Side-chain recognition between an antibody Fv and a plasmid stabilization protein

The surface that this antibody Fv covers on its target, a bacterial plasmid stabilization system protein, is mostly helical, with loop and strand residues completing the site. It mixes leucines and phenylalanines with charged and amide side chains.

Target sequence: MMYSIAFDKDAEREFLKLERQIQLLVSSKILDLQSGNFTNDKQLKGKHKGKFRKRAGNYHIIYLKENNLLVISIIRIAHRKEAY

Starting Fv sequences: VH: QVQLVESGGGVVRPGRSLRLSCAASGFTSKDLGTNWVRQAPGKGLEWVAYINYANGKKYYRDSVKGRFTISRDDSKNTLYLQMNSLRTEDTAVYYCAREIFDSESLILGLFENTVWGLGTTVTVSS VL: DIVMTQSPLSLSVTPGEPASISCRSSQSLEDDDGVNYLDWYLQKPGHSPQLLIYLNKYRASGVPDRFSGSGSGTEYTLKISRVEAEDVGVYYCMQDAQWPFTFGQGTKLEIK

Folding the sequences together gives this model.
């Protein structure tokens, strides 16, 4: 375990509302973050500068990486269509 | 200490109904969903039904669809399985298995925190 | 429905020896993101099932590291590197890749 994971209240609420299959997929991707696997993740720009996005199927996991604390904060879990 | 207690099992004739209950005690975590799983005497495990906590969606194995209804009463922290038109092949021990989210166990909450009851026996015979 | 087929159905093992249990699915349990939706359970005599391995690779809390899952797609293996007396029971694979969820037939593990 390289990182501790912390859920923002919004992300926790979003996670709890997901269908079970998506919860499993999202959980698998968050475990990748916990182990320090950031492969194919995108750094966001503009008003979201400093945040990252990991894909989980048709969902995006938005997170902050606090390197000096070895903490990853899960900010949002949202369907990619809701970016429109 | 978290425990699940199933109740409502019994011996009934084909075509009758039973309502199983799954009550939780000592729960302090949020539910993700709950399964009913059954095991016929001397046989393996068989998934029966699932209810999602957040959206209330319900899923059933085909052999019970239309006969069984899973439901939840959040005020009592209790799940139910209404079993109508029972058949001899429904004879089994019925387990409830609740999937729990624990923010301190975070990622491992989907299955590591699944709590299984002790089972309640349903026997359907003439 | 996805049919899950286990082999062997019964296994007798000398303590300290390795054991392997195979599970084959009638369709792939692997999604486009490479996640394998395959779990392993142990049901000890007289007890409710308990989770051993989830998503084919993660051990549940308290499960010794002598248990491991491998495989992908339609073929999966549970390995026990050194069988101990406490490992006695019936092992089940289960898929939750799609509804309805389905279990394998079970593999009974006994100690010689």
């Amino acid at each position: 375990m390289m990182y501790s994971i912390a859920f923002d209240k919004d992300a926790e609420r979003e996670f709890l509302k997901l269908e079970r299959q998506i919860q499993l997929l999202v959980s698998s991707k968050i475990l990748d973050l916990q182990s320090g696997n950031f492969t194919n993740d995108k750094q966001l720009k503009g008003k979201h500068k400093g945040k990252f996005r990991k894909r989980a199927g048709n969902y995006h996991i938005i997170y902050l990486k606090e390197n000096n604390l070895l903490v990853i904060s899960i900010i949002r879990i949202a369907h990619r269509k809701e970016a429109y | 200490q978290v425990q699940l207690v199933e109740s409502g099992g019994g011996v009934v004739r084909p075509g009758r109904s039973l309502r199983l209950s799954c009550a939780a005690s000592g729960f302090t975590s949020k539910d993700l969903g709950t399964n009913w799983v059954r095991q016929a005497p001397g046989k393996g495990l068989e998934w029966v039904a699932y209810i999602n906590y957040a959206n209330g969606k319900k899923y059933y194995r085909d052999s019970v669809k239309g006969r069984f209804t899973i439901s939840r009463d959040d005020s009592k922290n209790t799940l139910y399985l209404q079993m109508n038109s029972l058949r001899t092949e429904d004879t089994a021990v019925y387990y409830c298995a609740r999937e729990i989210f624990d923010s301190e166990s975070l990622i491992l909450g989907l299955f590591e925190n699944t709590v299984w009851g002790l089972g309640t026996t349903v026997t359907v015979s003439s | 429905d996805i049919v899950m087929t286990q082999s062997p159905l019964s296994l007798s093992v000398t303590p300290g020896e390795p054991a392997s249990i195979s599970c084959r699915s009638s369709q792939s349990l692997e999604d486009d993101d490479g996640v394998n939706y395959l779990d392993w359970y142990l049901q000890k005599p007289g007890h409710s099932p308990q989770l051993l391995i989830y998503l084919n690779k993660y051990r549940a809390s308290g499960v010794p590291d002598r248990f491991s899952g491998s495989g992908s797609g339609t073929e999966y293996t549970l390995k026990i590197s050194r069988v101990e007396a406490e490992d006695v029971g019936v092992y089940y694979c289960m898929q939750d890749a799609q509804w309805p969820f389905t279990f394998g037939q079970g593999t009974k593990l006994e100690i010689k």

Numbering runs sequentially along each chain. Binder residues carry the prefix VH or VL, and residues without one belong to the target. The structures and the effects of all mutations come from computer prediction, not measurement. Each trial modifies the baseline, the best design up to that point.

Trial 1. Swapping in VH L32P and VH L106D is predicted to leave the Fv a far weaker binder, and the starting design remains the baseline. VH Leu32 originally grazes Phe15, Leu16 and Gln23, and VH Leu106 grazes Ile5. The variant cannot be placed reliably on the target, so contacts offer no explanation. Proline may distort CDR-H1, or aspartate may be unwelcome beside a nonpolar surface.

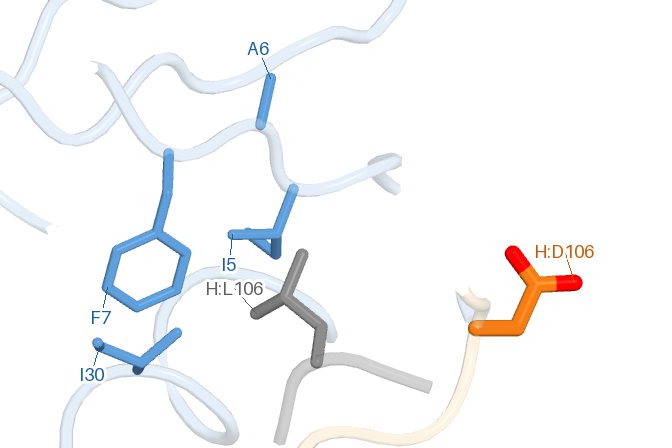
VH L106D near target Ile5, Phe7 and Ile30, with the variant overlaid on the earlier pose, the old side chain gray, the new one orange and target residues blue. Only one of the repeated predictions is pictured each time, with dashes for its possible hydrogen bonds; the discussion ignores those that don't recur across predictions.

Trial 2. Versus the baseline, the variant with VH A54S and VL A97L is probably the weaker binder, as computed, and is set aside. VH Ala54 rests against Lys17, while VL Ala97 only brushes Gln21. Added polarity at the first site or bulk at the second could be responsible, but the variant's pose is too uncertain to say.

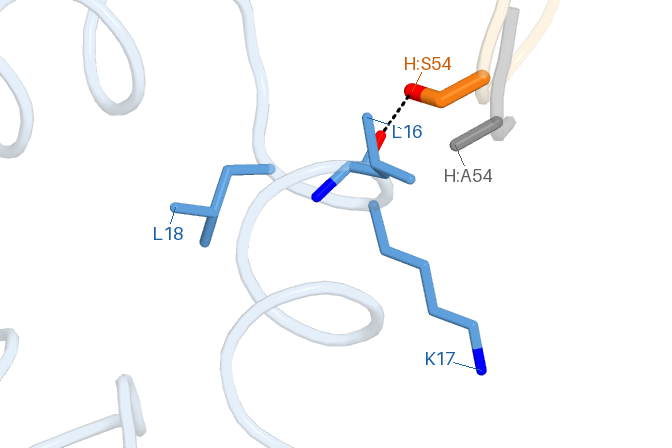
VH A54S beside target Leu16, Lys17 and Leu18.

Trial 3. In the modelled complex, the variant with VL D96N and VL F101L binds far more favorably and becomes the baseline. In CDR-L3, the salt bridge from VL Asp96 to Arg20 gives way to an asparagine that hydrogen-bonds to Arg20 and lies against Leu24. VL Leu101 scarcely reaches Arg20, where the phenylalanine packed, and VH Asn55 gains a hydrogen bond to Glu19. Arg20 already pairs with VH Glu99 in the starting design, so a second carboxylate may cost more to desolvate than it returns. Neither mutation, however, is tested alone.

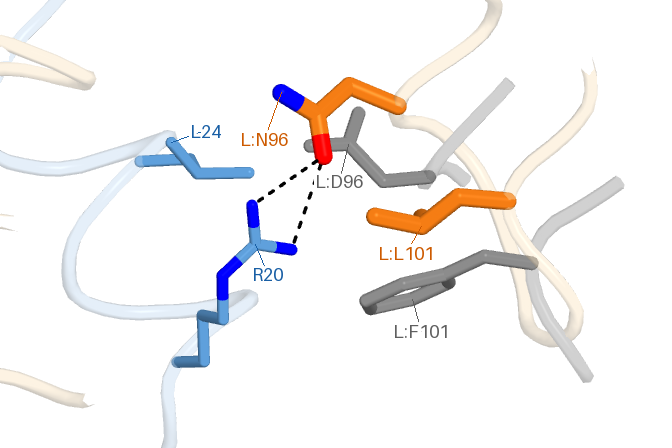
VL D96N and VL F101L with target Arg20 and Leu24.

Trial 4. Introducing VL N96G is expected to weaken binding greatly, so asparagine stays. Glycine makes a backbone hydrogen bond to Gln21 but gives up both the bond to Arg20 and the packing against Leu24. Elsewhere, VL Val35 gains Leu25 and VH Leu106 loses Ser4. This single mutation suggests that the asparagine side chain contributes something a backbone contact cannot replace.

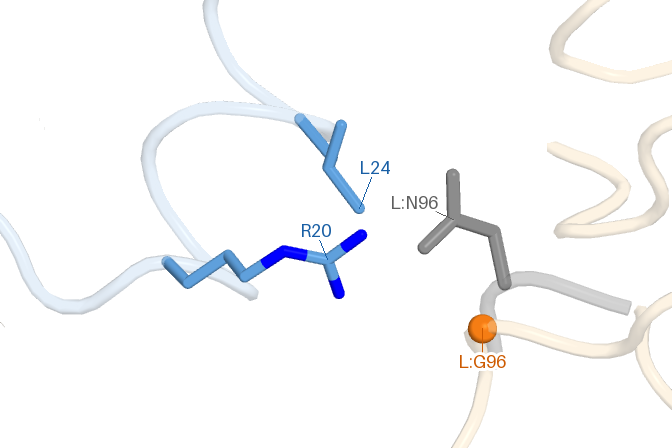
VL N96G with target Arg20 and Leu24.

Trial 5. Against the baseline, the VH F111I variant is predicted to be about as good a binder, and it is not adopted. VH Phe111 has no persistent target contact in this baseline, whereas isoleucine leans on Leu24. The added contact brings no evident benefit, and either hydrophobic shape seems acceptable.

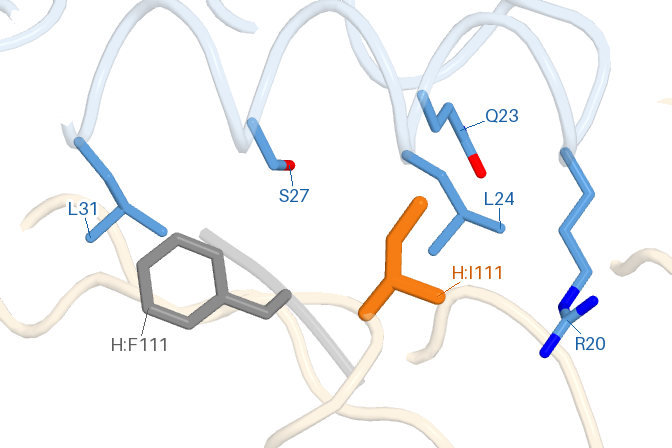
VH F111I near target Arg20, Gln23, Leu24 and Ser27.

Trial 6. In the computed complex, the variant with VL D33G and VL N96M binds far less favorably and is dropped. VL Asp33 lies against Leu25 and Lys29 and hydrogen-bonds to the Gly57 backbone, while glycine merely skims Lys29. VL Met96 keeps the Leu24 contact but trades the Arg20 hydrogen bond for one from its own backbone to Gln21. VH Leu106 and VL Tyr54 also lose contacts. Removing polar anchors from both loops plausibly explains the large decline.

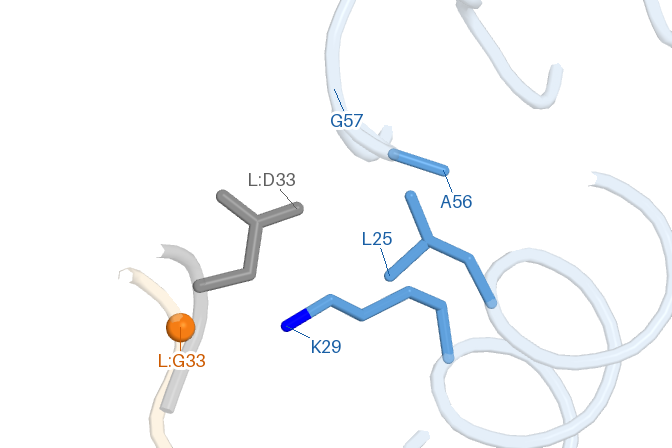
VL D33G with target Leu25, Lys29 and Gly57.

Trial 7. Swapping in VH N52Q and VH L106G is predicted to make the Fv a stronger binder, and both join the baseline. VH Asn52 hardly reaches Leu18 and Arg20. Glutamine, one methylene longer, hydrogen-bonds to the backbone of both and packs against Arg20. VH Gly106 surrenders the leucine's contacts with Ser4 and Gln34, and contacts around Glu19, Arg20 and Gln23 rearrange. The longer reach of the amide is an attractive explanation, although glycine may also help by relaxing CDR-H3.

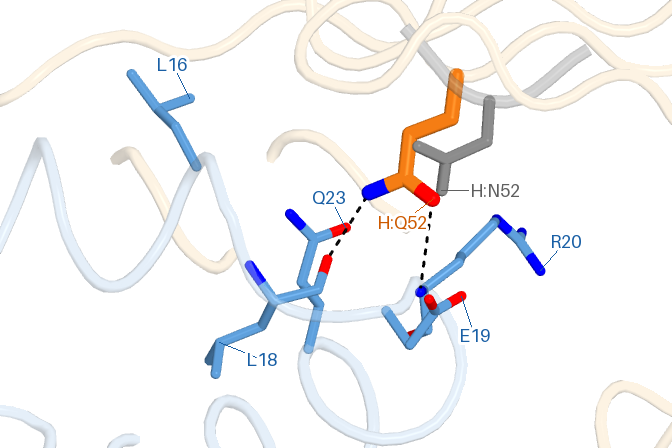
VH N52Q with target Leu18, Glu19 and Arg20.

Trial 8. Versus the baseline, the variant with VL D31M and VL Y54H is expected to bind about equally well, and neither mutation is kept. VL position 31 exchanges a glancing contact with Leu25 for one with Gln21. Framework residue VL Tyr54 packs against Leu31, whereas histidine only brushes Leu24. New packing by VH Phe111 and VL Tyr37 may offset this loss and others at VH Leu110 and VL Asp33.

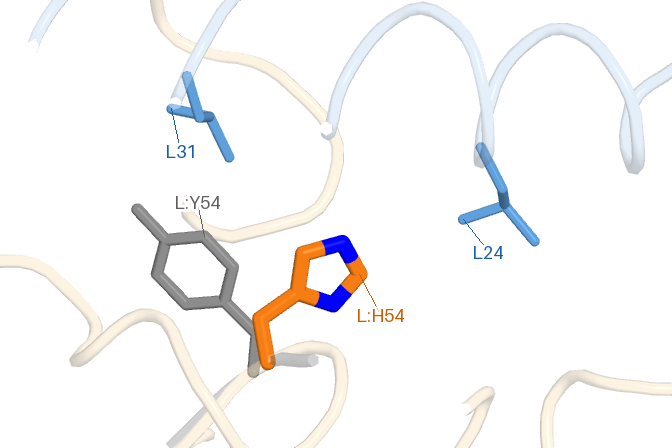
VL Y54H with target Leu24 and Leu31.

Trial 9. Modelled with the target, the variant with VH I107R and VL Q98Y binds about as favorably as the baseline, which stands. VH Ile107 has no settled contact here, and arginine just grazes Gln34. VL Gln98 loses its faint contact with Gln21 on becoming tyrosine. Neither position is much engaged in these structures, which fits the neutral result.

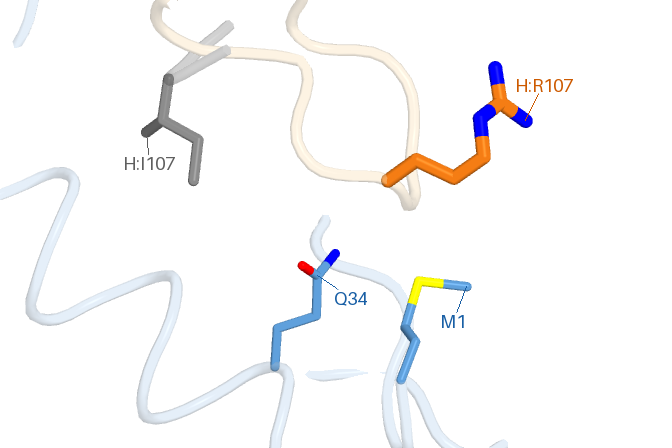
VH I107R with target Met1 and Gln34, the old binder overlaid on the new pose.

Trial 10. Introducing VH E104D and VL N96D is predicted to weaken binding, and the pair is discarded. VH position 104 goes from no lasting contact to a light touch on Ile5. VL Asp96 keeps the Leu24 packing and turns the Arg20 hydrogen bond back into a salt bridge. Together with trial 3, this suggests that a neutral amide suits the site better than a charge, though another mutation accompanies the exchange each time.

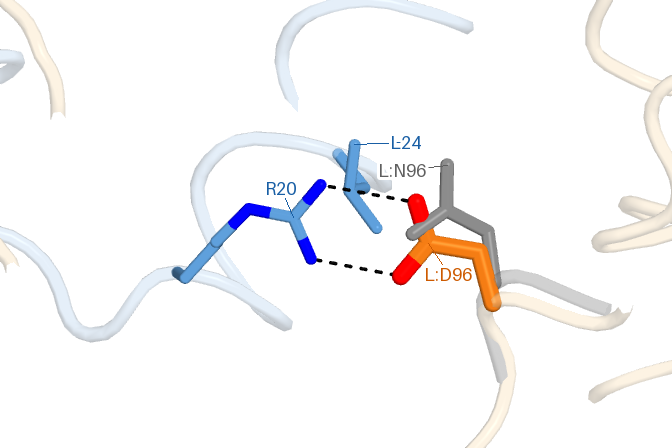
VL N96D with target Arg20 and Leu24.

Trial 11. Compared with the baseline, the variant with VL D33K and VL Y54V is predicted to be the weaker binder and is not retained. VL Lys33 still meets Leu25 but loses Lys29 and the Gly57 backbone bond, and its charge may repel Lys29. VL Val54 lacks the tyrosine's contact with Leu31. A new salt bridge from VL Lys57 to Asp32 apparently fails to compensate.

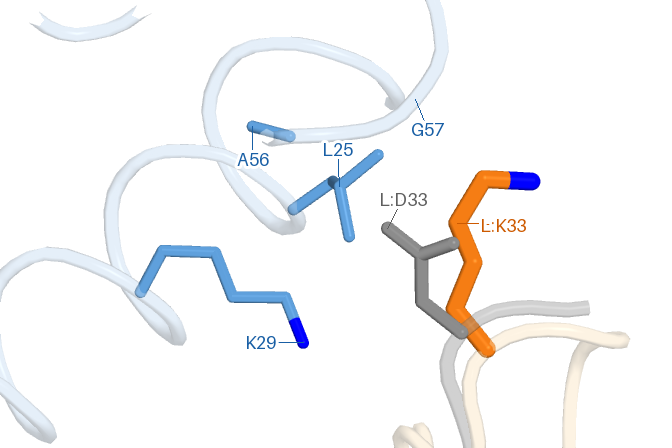
VL D33K with target Leu25, Lys29 and Gly57.

Trial 12. In the modelled complex, the VL Y58R variant binds more favorably and becomes the baseline. The tyrosine in CDR-L2 lies against Leu31 and hydrogen-bonds to Asp32. Arginine preserves the packing and forms a salt bridge with Asp32. The gain probably reflects a side chain suited to both neighbors, with an aliphatic stem for the leucine and a cationic tip for the carboxylate.

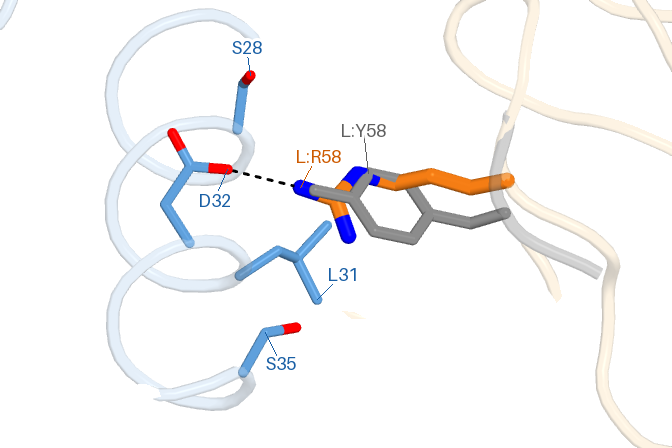
VL Y58R with target Ser28, Leu31, Asp32 and Ser35.

Trial 13. Swapping in VH L110D and VL N96I is expected to leave a weaker binder, so the baseline holds. VH Leu110 covers Gln23 and Leu24, while aspartate finds no stable partner. VL Ile96 retains Leu24, but its side chain cannot hydrogen-bond to Arg20. VH Ile107 also withdraws from Phe7, Ser27 and Ile30, hinting at a wider disturbance of CDR-H3.

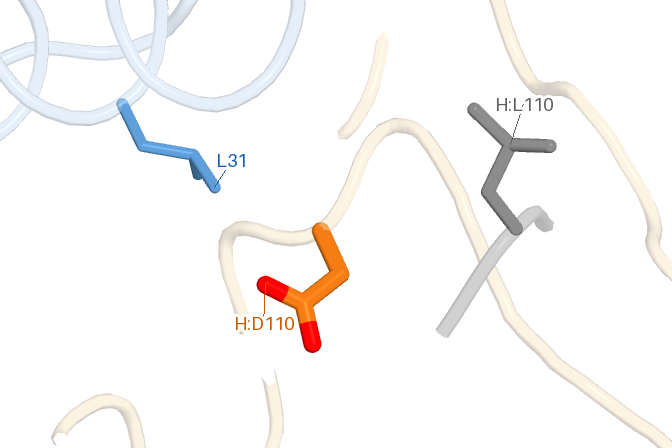
VH L110D with target Leu31, the old binder overlaid on the new pose.

Trial 14. Versus the baseline, the VH I107D variant is computed to be the weaker binder, and isoleucine stays. In contrast to trial 9, VH Ile107 now nestles among Phe7, Phe15, Ser27, Ile30 and Leu31. Aspartate leaves this largely nonpolar patch and only skims Gln34, presumably because burying a carboxylate there is costly. VH Ser103 and VH Leu108 take over part of the vacated surface.

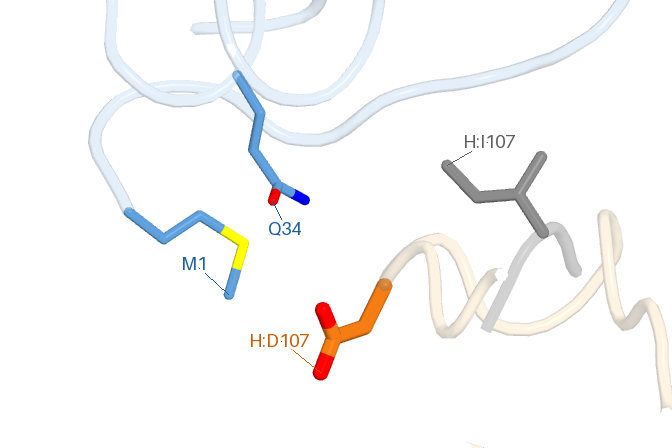
VH I107D with target Met1 and Gln34, the old binder overlaid on the new pose.

Trial 15. In the computed complex, the VH Y50D variant binds less favorably than the baseline and is set aside. VH Tyr50 packs against Arg20, whereas the short aspartate makes no consistent contact despite its complementary charge. VH Gln52 also loses its bond to the Leu18 backbone. The ring likely both supports the arginine and helps position the neighboring glutamine.

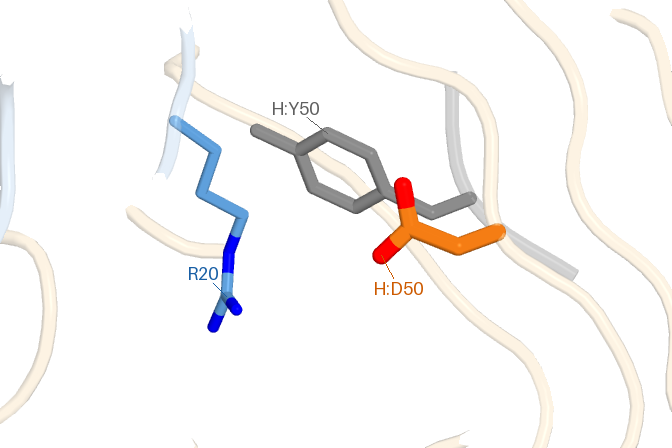
VH Y50D with target Arg20.

Trial 16. Introducing VH L32M and VL L55K is predicted to weaken binding, and neither is carried forward. Methionine meets Phe15 as VH Leu32 does. VL Lys55 keeps the leucine's contact with Ser28, adds packing against Leu24, and hydrogen-bonds to Ser27 and the Leu24 backbone. VH Ser103 gains a bond to Glu12, but VH Ile107 loses Phe7, Ser27 and Ile30. The new polar contacts may come at the expense of more valuable hydrophobic burial.

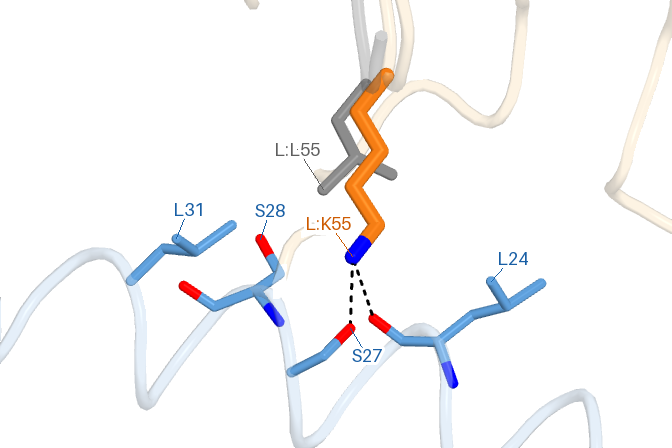
VL L55K with target Leu24, Ser27 and Ser28.

The best design overall is that of trial 12, which carries VH N52Q and L106G together with VL Y58R, D96N and F101L. It is predicted to bind far more favorably than the starting Fv, and its interface is modelled with confidence.

Final Fv sequences: VH: QVQLVESGGGVVRPGRSLRLSCAASGFTSKDLGTNWVRQAPGKGLEWVAYIQYANGKKYYRDSVKGRFTISRDDSKNTLYLQMNSLRTEDTAVYYCAREIFDSESGILGLFENTVWGLGTTVTVSS VL: DIVMTQSPLSLSVTPGEPASISCRSSQSLEDDDGVNYLDWYLQKPGHSPQLLIYLNKRRASGVPDRFSGSGSGTEYTLKISRVEAEDVGVYYCMQNAQWPLTFGQGTKLEIK

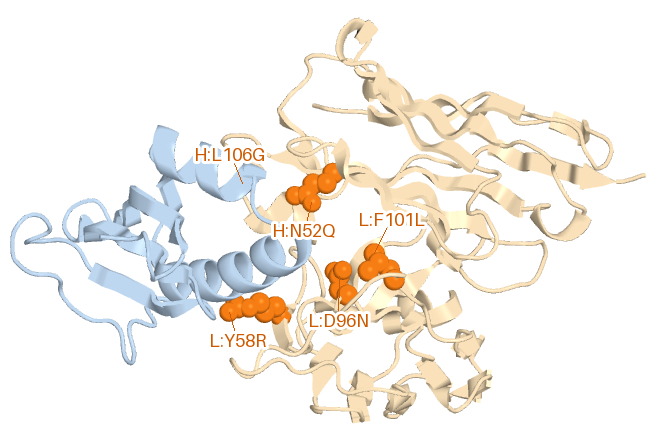
The whole final complex, with the target pale blue, the binder pale orange and the side chains that differ from the start as orange spheres.

The predictions favor a binder that surrounds Arg20 with varied chemistry: a carboxylate at VH Glu99, aromatic rings at VH Tyr50 and VL Trp99, and neutral amides at VL Asn96 and VH Gln52, the latter long enough to reach the target backbone. They also favor hydrophobic side chains in CDR-H3, with VH Phe101 and VH Ile107 on the patch around Phe7 and Phe15, and VH Leu110 and VH Phe111 over Leu24. Isoleucine serves about as well at VH position 111.

Charges appear best placed where they can both pack and pair, as VL Arg58 does at Leu31 and Asp32, and VL Asp33 at Leu25 and Lys29. VH Lys30 and VH Lys57 do likewise at Glu12 and Glu19, although neither is varied. The predictions disfavor extra carboxylates around Arg20, aspartate in place of the packed CDR-H3 side chains, loss of the hydrogen-bonding groups at VL positions 33 and 96, and polar contacts gained while VH Ile107 is displaced.